Biochemist: The target is the lipocalin-like domain-containing protein from Saccharophagus degradans.

Target sequence: MGCTQKVPTDSAALIGEWRLKAITYSDGEFRQMESGNRVEFTSTDIMESIKGYGKRRYSYSREDNVLVLTSGADKVVWSILSQQQDVLSVETPIGVYQLVKH

Starting minibinder: QSEEEALEKLKRIFKKLIRRLRRLKRELRREAEDDESVRRTIRVYESFIRRLEAKVSKADEKELRNYIFDIMMILDYFESLLRKLRRRRRQ

The two are predicted to dock like this:
Amino acid sequence: MGCTQKVPTDSAALIGEWRLKAITYSDGEFRQMESGNRVEFTSTDIMESIKGYGKRRYSYSREDNVLVLTSGADKVVWSILSQQQDVLSVETPIGVYQLVKH
Amino acid sequence: QSEEEALEKLKRIFKKLIRRLRRLKRELRREAEDDESVRRTIRVYESFIRRLEAKVSKADEKELRNYIFDIMMILDYFESLLRKLRRRRRQ
Repeated sequence: MGCTQKVPTDSAALIGEWRLKAITYSDGEFRQMESGNRVEFTSTDIMESIKGYGKRRYSYSREDNVLVLTSGADKVVWSILSQQQDVLSVETPIGVYQLVKH
Repeated sequence: QSEEEALEKLKRIFKKLIRRLRRLKRELRREAEDDESVRRTIRVYESFIRRLEAKVSKADEKELRNYIFDIMMILDYFESLLRKLRRRRRQ
């Protein structure tokens, strides 16, 4: 049953700098992240900055709750699970990011 | 240095990190022995890692740096999990 019941998001509401507060891994383990870990959205790009690991940048486009991240020929899918005011939950290949806007 | 030289260096780094990850995975399995939650976690990340490995031969420098970033995040998580399991054993 493929439908459009995914959480609606306002693309403008994504823009800005978000702190990566926590990751929920595949086993349900919740790990609270240290300060200094950030995800920034512009109208066209996502930049992750993880302390100790550096930075990476993707171009992205949005279809509903699905973000298609592109780096060269590679594509990575992030799925927006929820957005409530200044809190955003996004499913990534690593785990579910909990982002808090600043 | 040429893009081909940079790619070969990054591929060597990726392979080195994968070897470290495999060692850490074996330690996790040993410490977790009967813990099915840990075993499921290992299987999920193994699947993701295999998909990254399959893309390495055709990756450009930026893509390969992104894959290394993913592997390093998984290593950090596995190291944290291993420390947690070892702490439980000491009680």

All structures and binding changes here are computed predictions, not measurements.

Does K62I/F69N impair binding to the target?

Structural biologist: Yes, predicted binding is severely impaired. In the starting design, binder Phe69 lies against target Ile50, Tyr53 and Arg56, while binder Lys62 only grazes the surface. The variant cannot be placed reliably. Losing the aromatic ring is a plausible cause, but the two mutations are not separated.

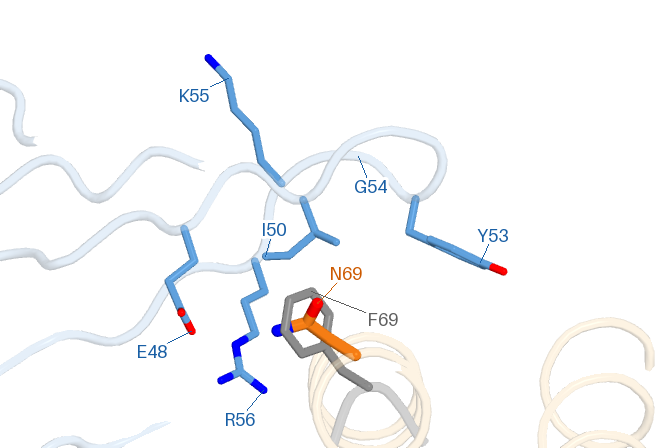
F69N near target Ile50, Tyr53 and Arg56, with the old side chain gray, the new one orange and target residues blue. The close-ups each come from a single predicted structure, whose polar contacts are dashed; the text follows the consensus of the predictions, so the two can differ.

Biochemist: Would you classify Y77D as affinity-enhancing, affinity-reducing or neutral?

Structural biologist: Strongly affinity-reducing, in the model. Binder Tyr77 rests on target Tyr25 and Glu29 and hydrogen-bonds to Asp27. With aspartate, no dependable binding arrangement emerges, probably because it removes the ring and brings negative charge to an acidic patch.

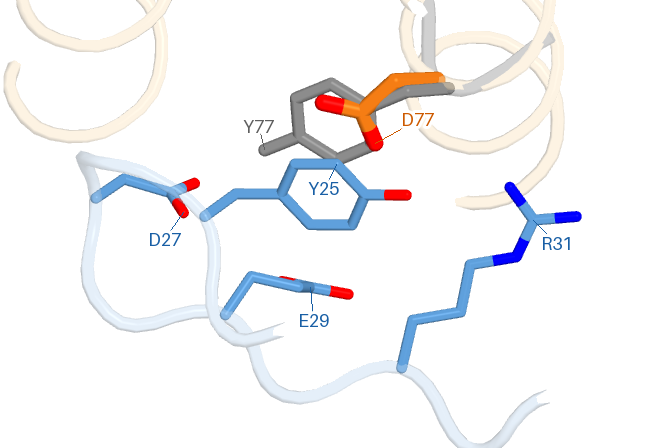
Y77D laid onto the earlier pose, beside target Tyr25, Asp27, Glu29 and Arg31.

Biochemist: Might R65N be expected to bind more poorly?

Structural biologist: No, it is expected to bind better. Binder Arg65 has no steady partner, whereas asparagine hydrogen-bonds to the backbone of target Lys55. A short, neutral amide may suit this basic stretch better. This variant becomes the current lead.

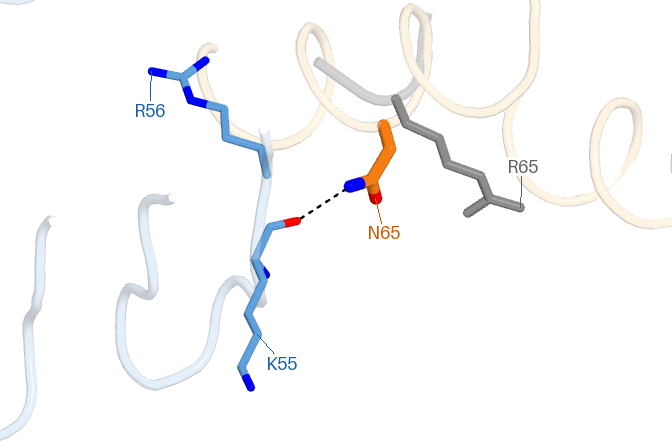
R65N beside target Lys55 and Arg56.

Biochemist: Up, down or flat: how does E63L affect binding?

Structural biologist: Flat, by prediction. Binder Glu63 hydrogen-bonds to the backbone of target Ala73 and Asp74. Leucine instead leans on target Ser71 and Asp74, and binder Asn65 loses its backbone bond. Packing may offset the lost bonds, but the mutation is not kept.

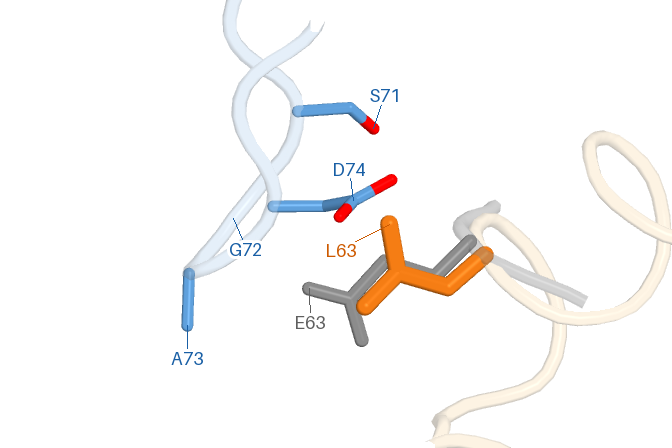
E63L beside target Ser71, Ala73 and Asp74.

Biochemist: Does Y77W impair binding?

Structural biologist: Yes, modelled binding weakens. Tryptophan touches target Tyr25, Glu29 and Arg31 but lacks the tyrosine's hydrogen bond to Asp27. Other contacts come and go across the interface, suggesting that the larger ring forces some readjustment.

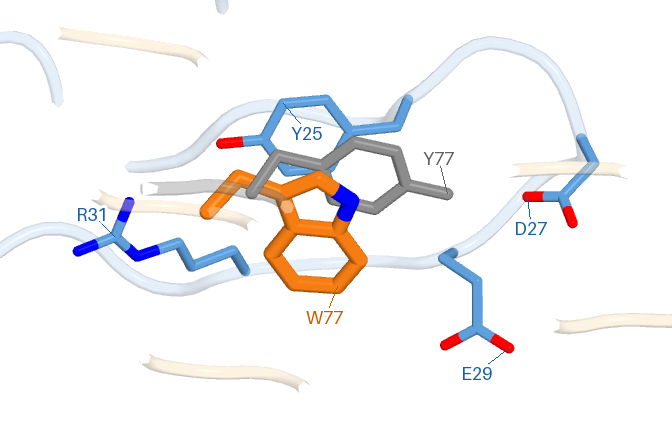
W77 replacing tyrosine (Y77W), among target Tyr25, Asp27, Glu29 and Arg31.

Biochemist: How would you classify D76L?

Structural biologist: As predicted to reduce affinity. Binder Asp76 forms a salt bridge with target Arg31 and a hydrogen bond with Tyr53. Leucine still touches that tyrosine but bonds to the arginine only through its backbone, apparently a poor substitute for paired charges.

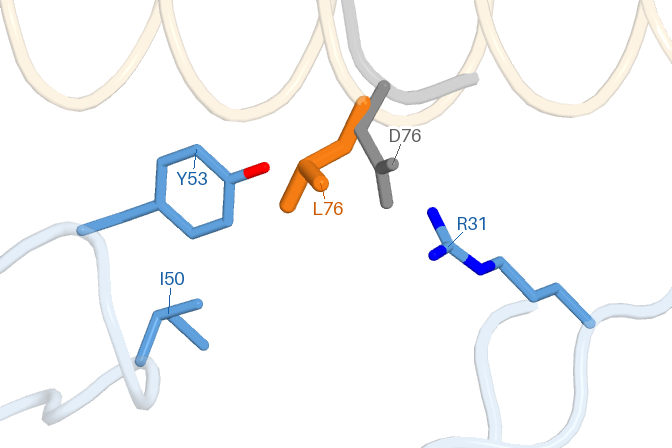
D76L near target Arg31, Ile50 and Tyr53.

Biochemist: Might Y77T bind more poorly?

Structural biologist: Yes, far poorer binding is expected. Threonine only brushes target Ile23, Tyr25 and Met33, and the bond to Asp27 disappears. The binder shifts, and its Lys55 and Glu63 lose their polar links around target Asp74. The tyrosine seems to help seat the whole binder.

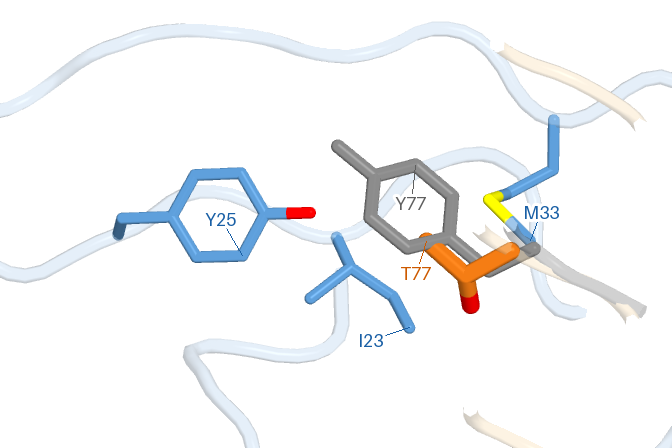
Y77T with the old binder laid onto the new pose, near target Ile23, Tyr25 and Met33.

Biochemist: Is binding up, down or flat with M73Y?

Structural biologist: Up, in the prediction. Binder Met73 contacts target Tyr53, Ile94 and Tyr97. Tyrosine settles among target Leu20, Ile23, Met33, Ile50 and Ile94, hydrogen-bonding to Glu48 and, through its backbone, to Tyr25. A ring tipped with a hydroxyl appears to suit a greasy pocket containing a carboxylate. M73Y joins R65N in the current lead.

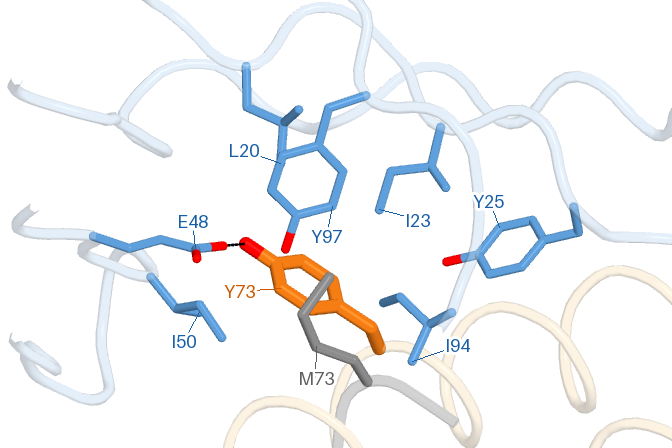
M73Y among target Leu20, Ile23, Glu48, Ile50 and Ile94.

Biochemist: Does T41N/Y73M impair binding?

Structural biologist: Yes, predicted binding falls sharply. Binder Asn41 hydrogen-bonds to target Ser26 and Asp27, which threonine hardly reaches. Methionine, however, gives up the pocket contacts and touches only target Tyr53 and Tyr97. The reversal probably hurts, though T41N may share responsibility.

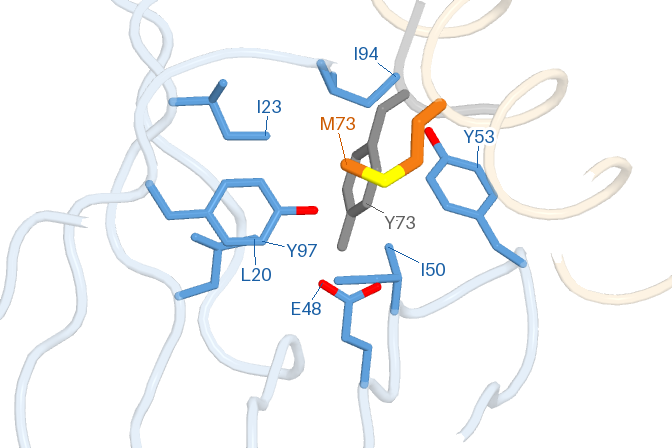
Y73M among target Leu20, Ile23, Glu48, Tyr53 and Tyr97.

Biochemist: Is S80L enhancing, reducing or neutral for affinity?

Structural biologist: Reducing, as modelled. Both serine and leucine sit against target Arg31, and binder Lys62 gains a contact with target Arg57. The contacts do not explain the decline.

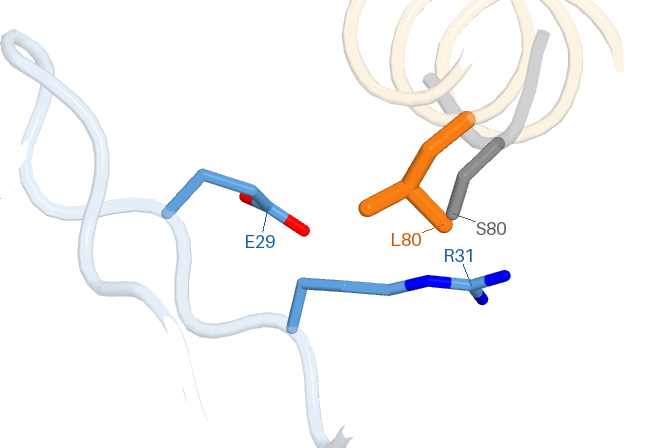
S80L beside target Glu29 and Arg31.

Biochemist: Would you expect S37R/I74D to bind more poorly?

Structural biologist: Yes, much poorer binding is predicted. Binder Ser37 only skims target Asp27, and arginine finds no lasting partner. Replacing binder Ile74 with aspartate removes its packing against target Ile94, while binder Tyr45 loses target Tyr25 and Ser26. Charge at a hydrophobic contact is the likelier culprit, although neither mutation is isolated.

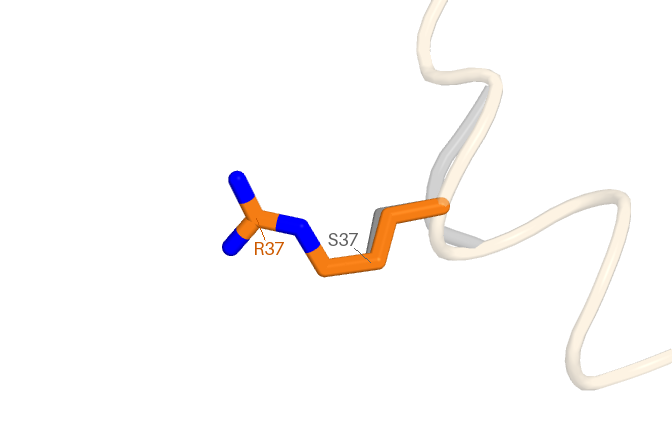
S37R with the old binder laid onto the new pose and no target residue close enough to draw.

Biochemist: Up, down or flat for T41A?

Structural biologist: Computed binding is flat. Binder Thr41 scarcely meets target Ser26 and Asp27, and alanine rests against the latter, so the hydroxyl looks dispensable. The current lead stays unchanged.

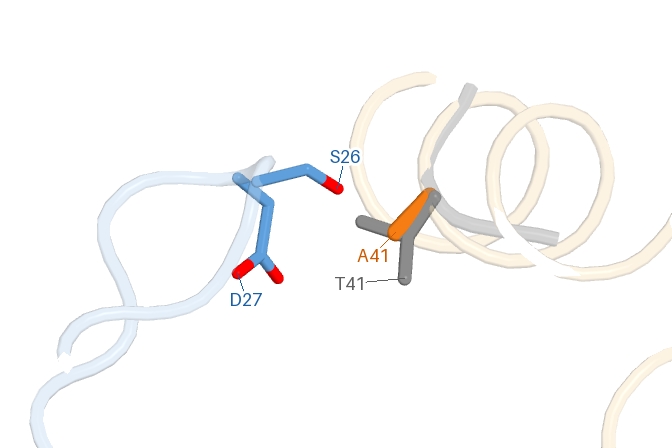
T41A beside target Ser26 and Asp27.

Biochemist: Does D70V impair binding?

Structural biologist: Yes, greatly, the model predicts. Binder Asp70 makes a salt bridge with target Arg56 and touches Ile94. Valine hardly reaches that arginine, and binder Tyr45 again loses target Tyr25 and Ser26. The charge pair probably serves as an anchor.

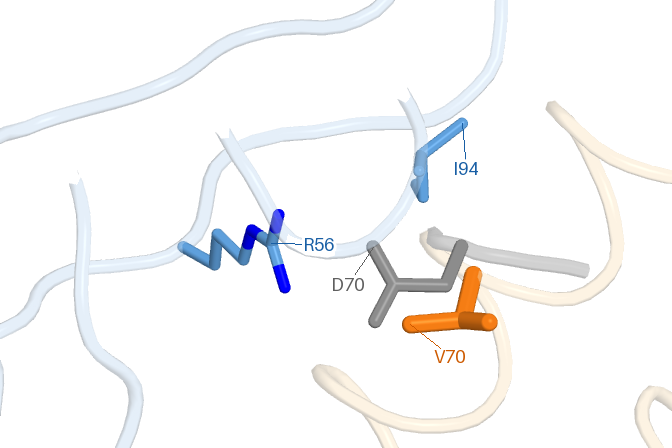
D70V near target Arg56 and Ile94.

Biochemist: Which class does R83Y fall into?

Structural biologist: Neutral for predicted affinity. Binder Arg83 sits near the like-charged target Arg31, while tyrosine makes no stable contact. Any repulsion there seems to cost little, and the mutation is not carried forward.

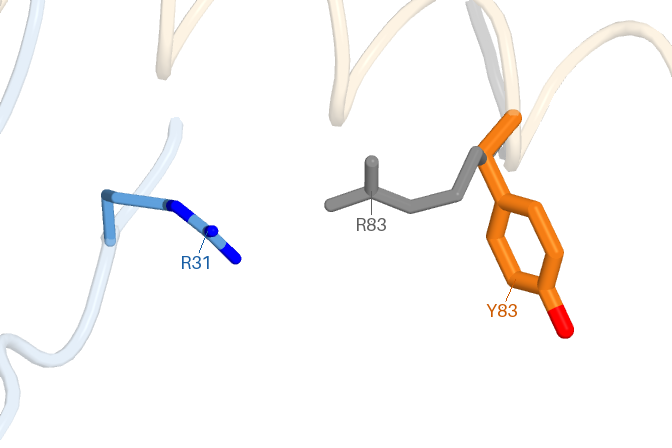
R83Y near target Arg31.

Biochemist: Might F69L bind more poorly?

Structural biologist: Yes, poorer binding is expected. Binder Phe69 spans target Glu48 to Ile50 and Tyr53 to Arg56. Leucine retains much of this but misses target Glu48 and Ser49, and binder Asn65 and Ile68 lose their links to target Tyr53. The broad ring presumably covers this surface better.

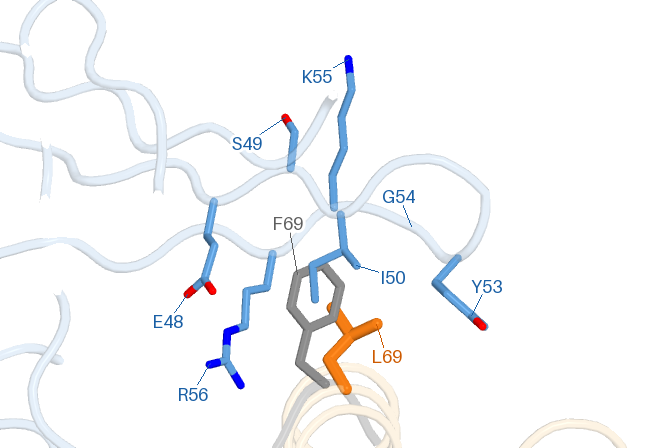
F69L against target Glu48, Ser49, Ile50, Tyr53 and Arg56.

Biochemist: Does T41A/E63Q send binding up or down, or leave it flat?

Structural biologist: Up, by prediction. Binder Gln63 hydrogen-bonds to target Asp74 in place of glutamate's backbone bonds, and binder Ala41 just grazes target Asp27. Binder Val44 and Tyr77 gain packing against target Asp27, though binder Lys55 loses its salt bridge. Since T41A alone is neutral, removing a negative charge beside target Asp74 may help, but E63L brings no gain, so the amide or the combination may matter. Both mutations enter the current lead.

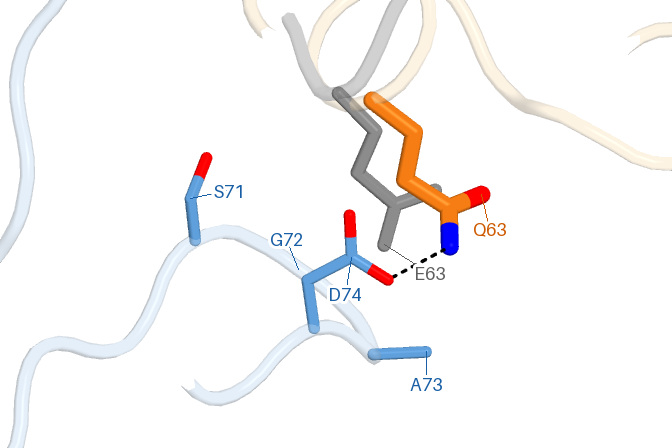
E63Q beside target Ser71, Ala73 and Asp74.

Biochemist: Does V44K/Y73H impair binding?

Structural biologist: Yes, predicted binding is impaired. Binder Lys44 keeps valine's contact with target Ser26 but loses Asp27. Binder His73 hydrogen-bonds to target Glu48 and Tyr97, yet lacks tyrosine's reach to Leu20, Ile23 and Asn37. An underfilled pocket is plausible, though either mutation could contribute.

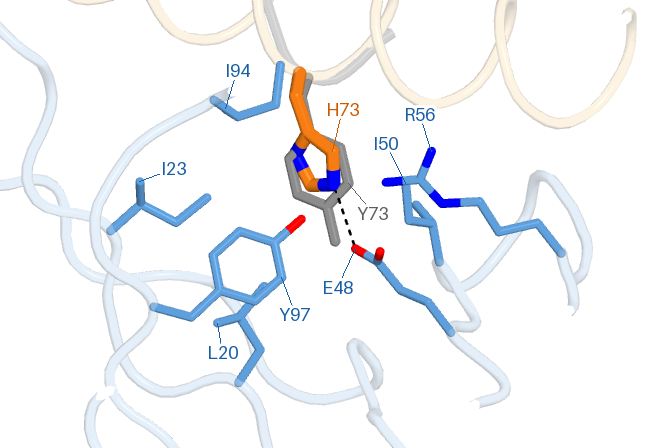
Y73H among target Leu20, Ile23, Glu48, Ile50, Ile94 and Tyr97.

Biochemist: Which design is best overall?

Structural biologist: T41A/E63Q/R65N/M73Y, which has a confidently modelled interface and is predicted to bind far better than the start.

Final sequence: QSEEEALEKLKRIFKKLIRRLRRLKRELRREAEDDESVRRAIRVYESFIRRLEAKVSKADEKQLNNYIFDIMYILDYFESLLRKLRRRRRQ

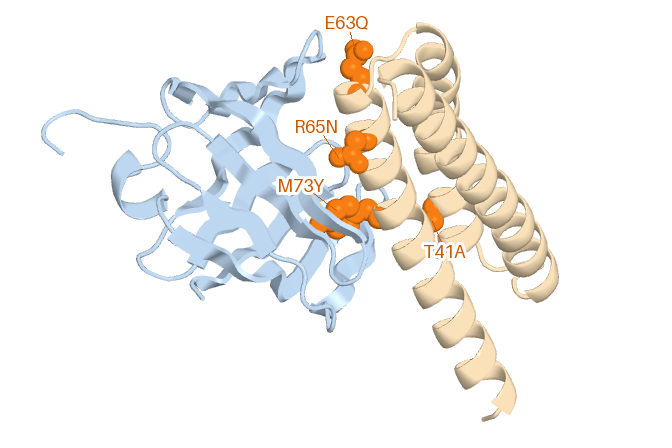
The final complex, with the target pale blue, the binder pale orange and side chains that differ from the start as orange spheres.

Biochemist: What does this target want from a binder?

Structural biologist: The predictions favor three aromatic residues on the binder's third helix: Phe69 across target Ile50 and Tyr53, Tyr73 in the hydrophobic pocket with a bond to target Glu48, and Tyr77 against target Tyr25 and Asp27. Binder Asp70 and Asp76 pair with target Arg56 and Arg31, respectively. At the edge, the neutral amides of binder Gln63 and Asn65 meet target Asp74 and the Lys55 backbone. From the second helix, binder Tyr45 and Phe48 add contacts around target Ile94.

The predictions argue against shrinking those three rings, enlarging binder Tyr77 to tryptophan, swapping either aspartate for a hydrophobic residue or replacing binder Ser80 with leucine. Binder position 74 is probably best left hydrophobic, while positions 41 and 83 appear more forgiving.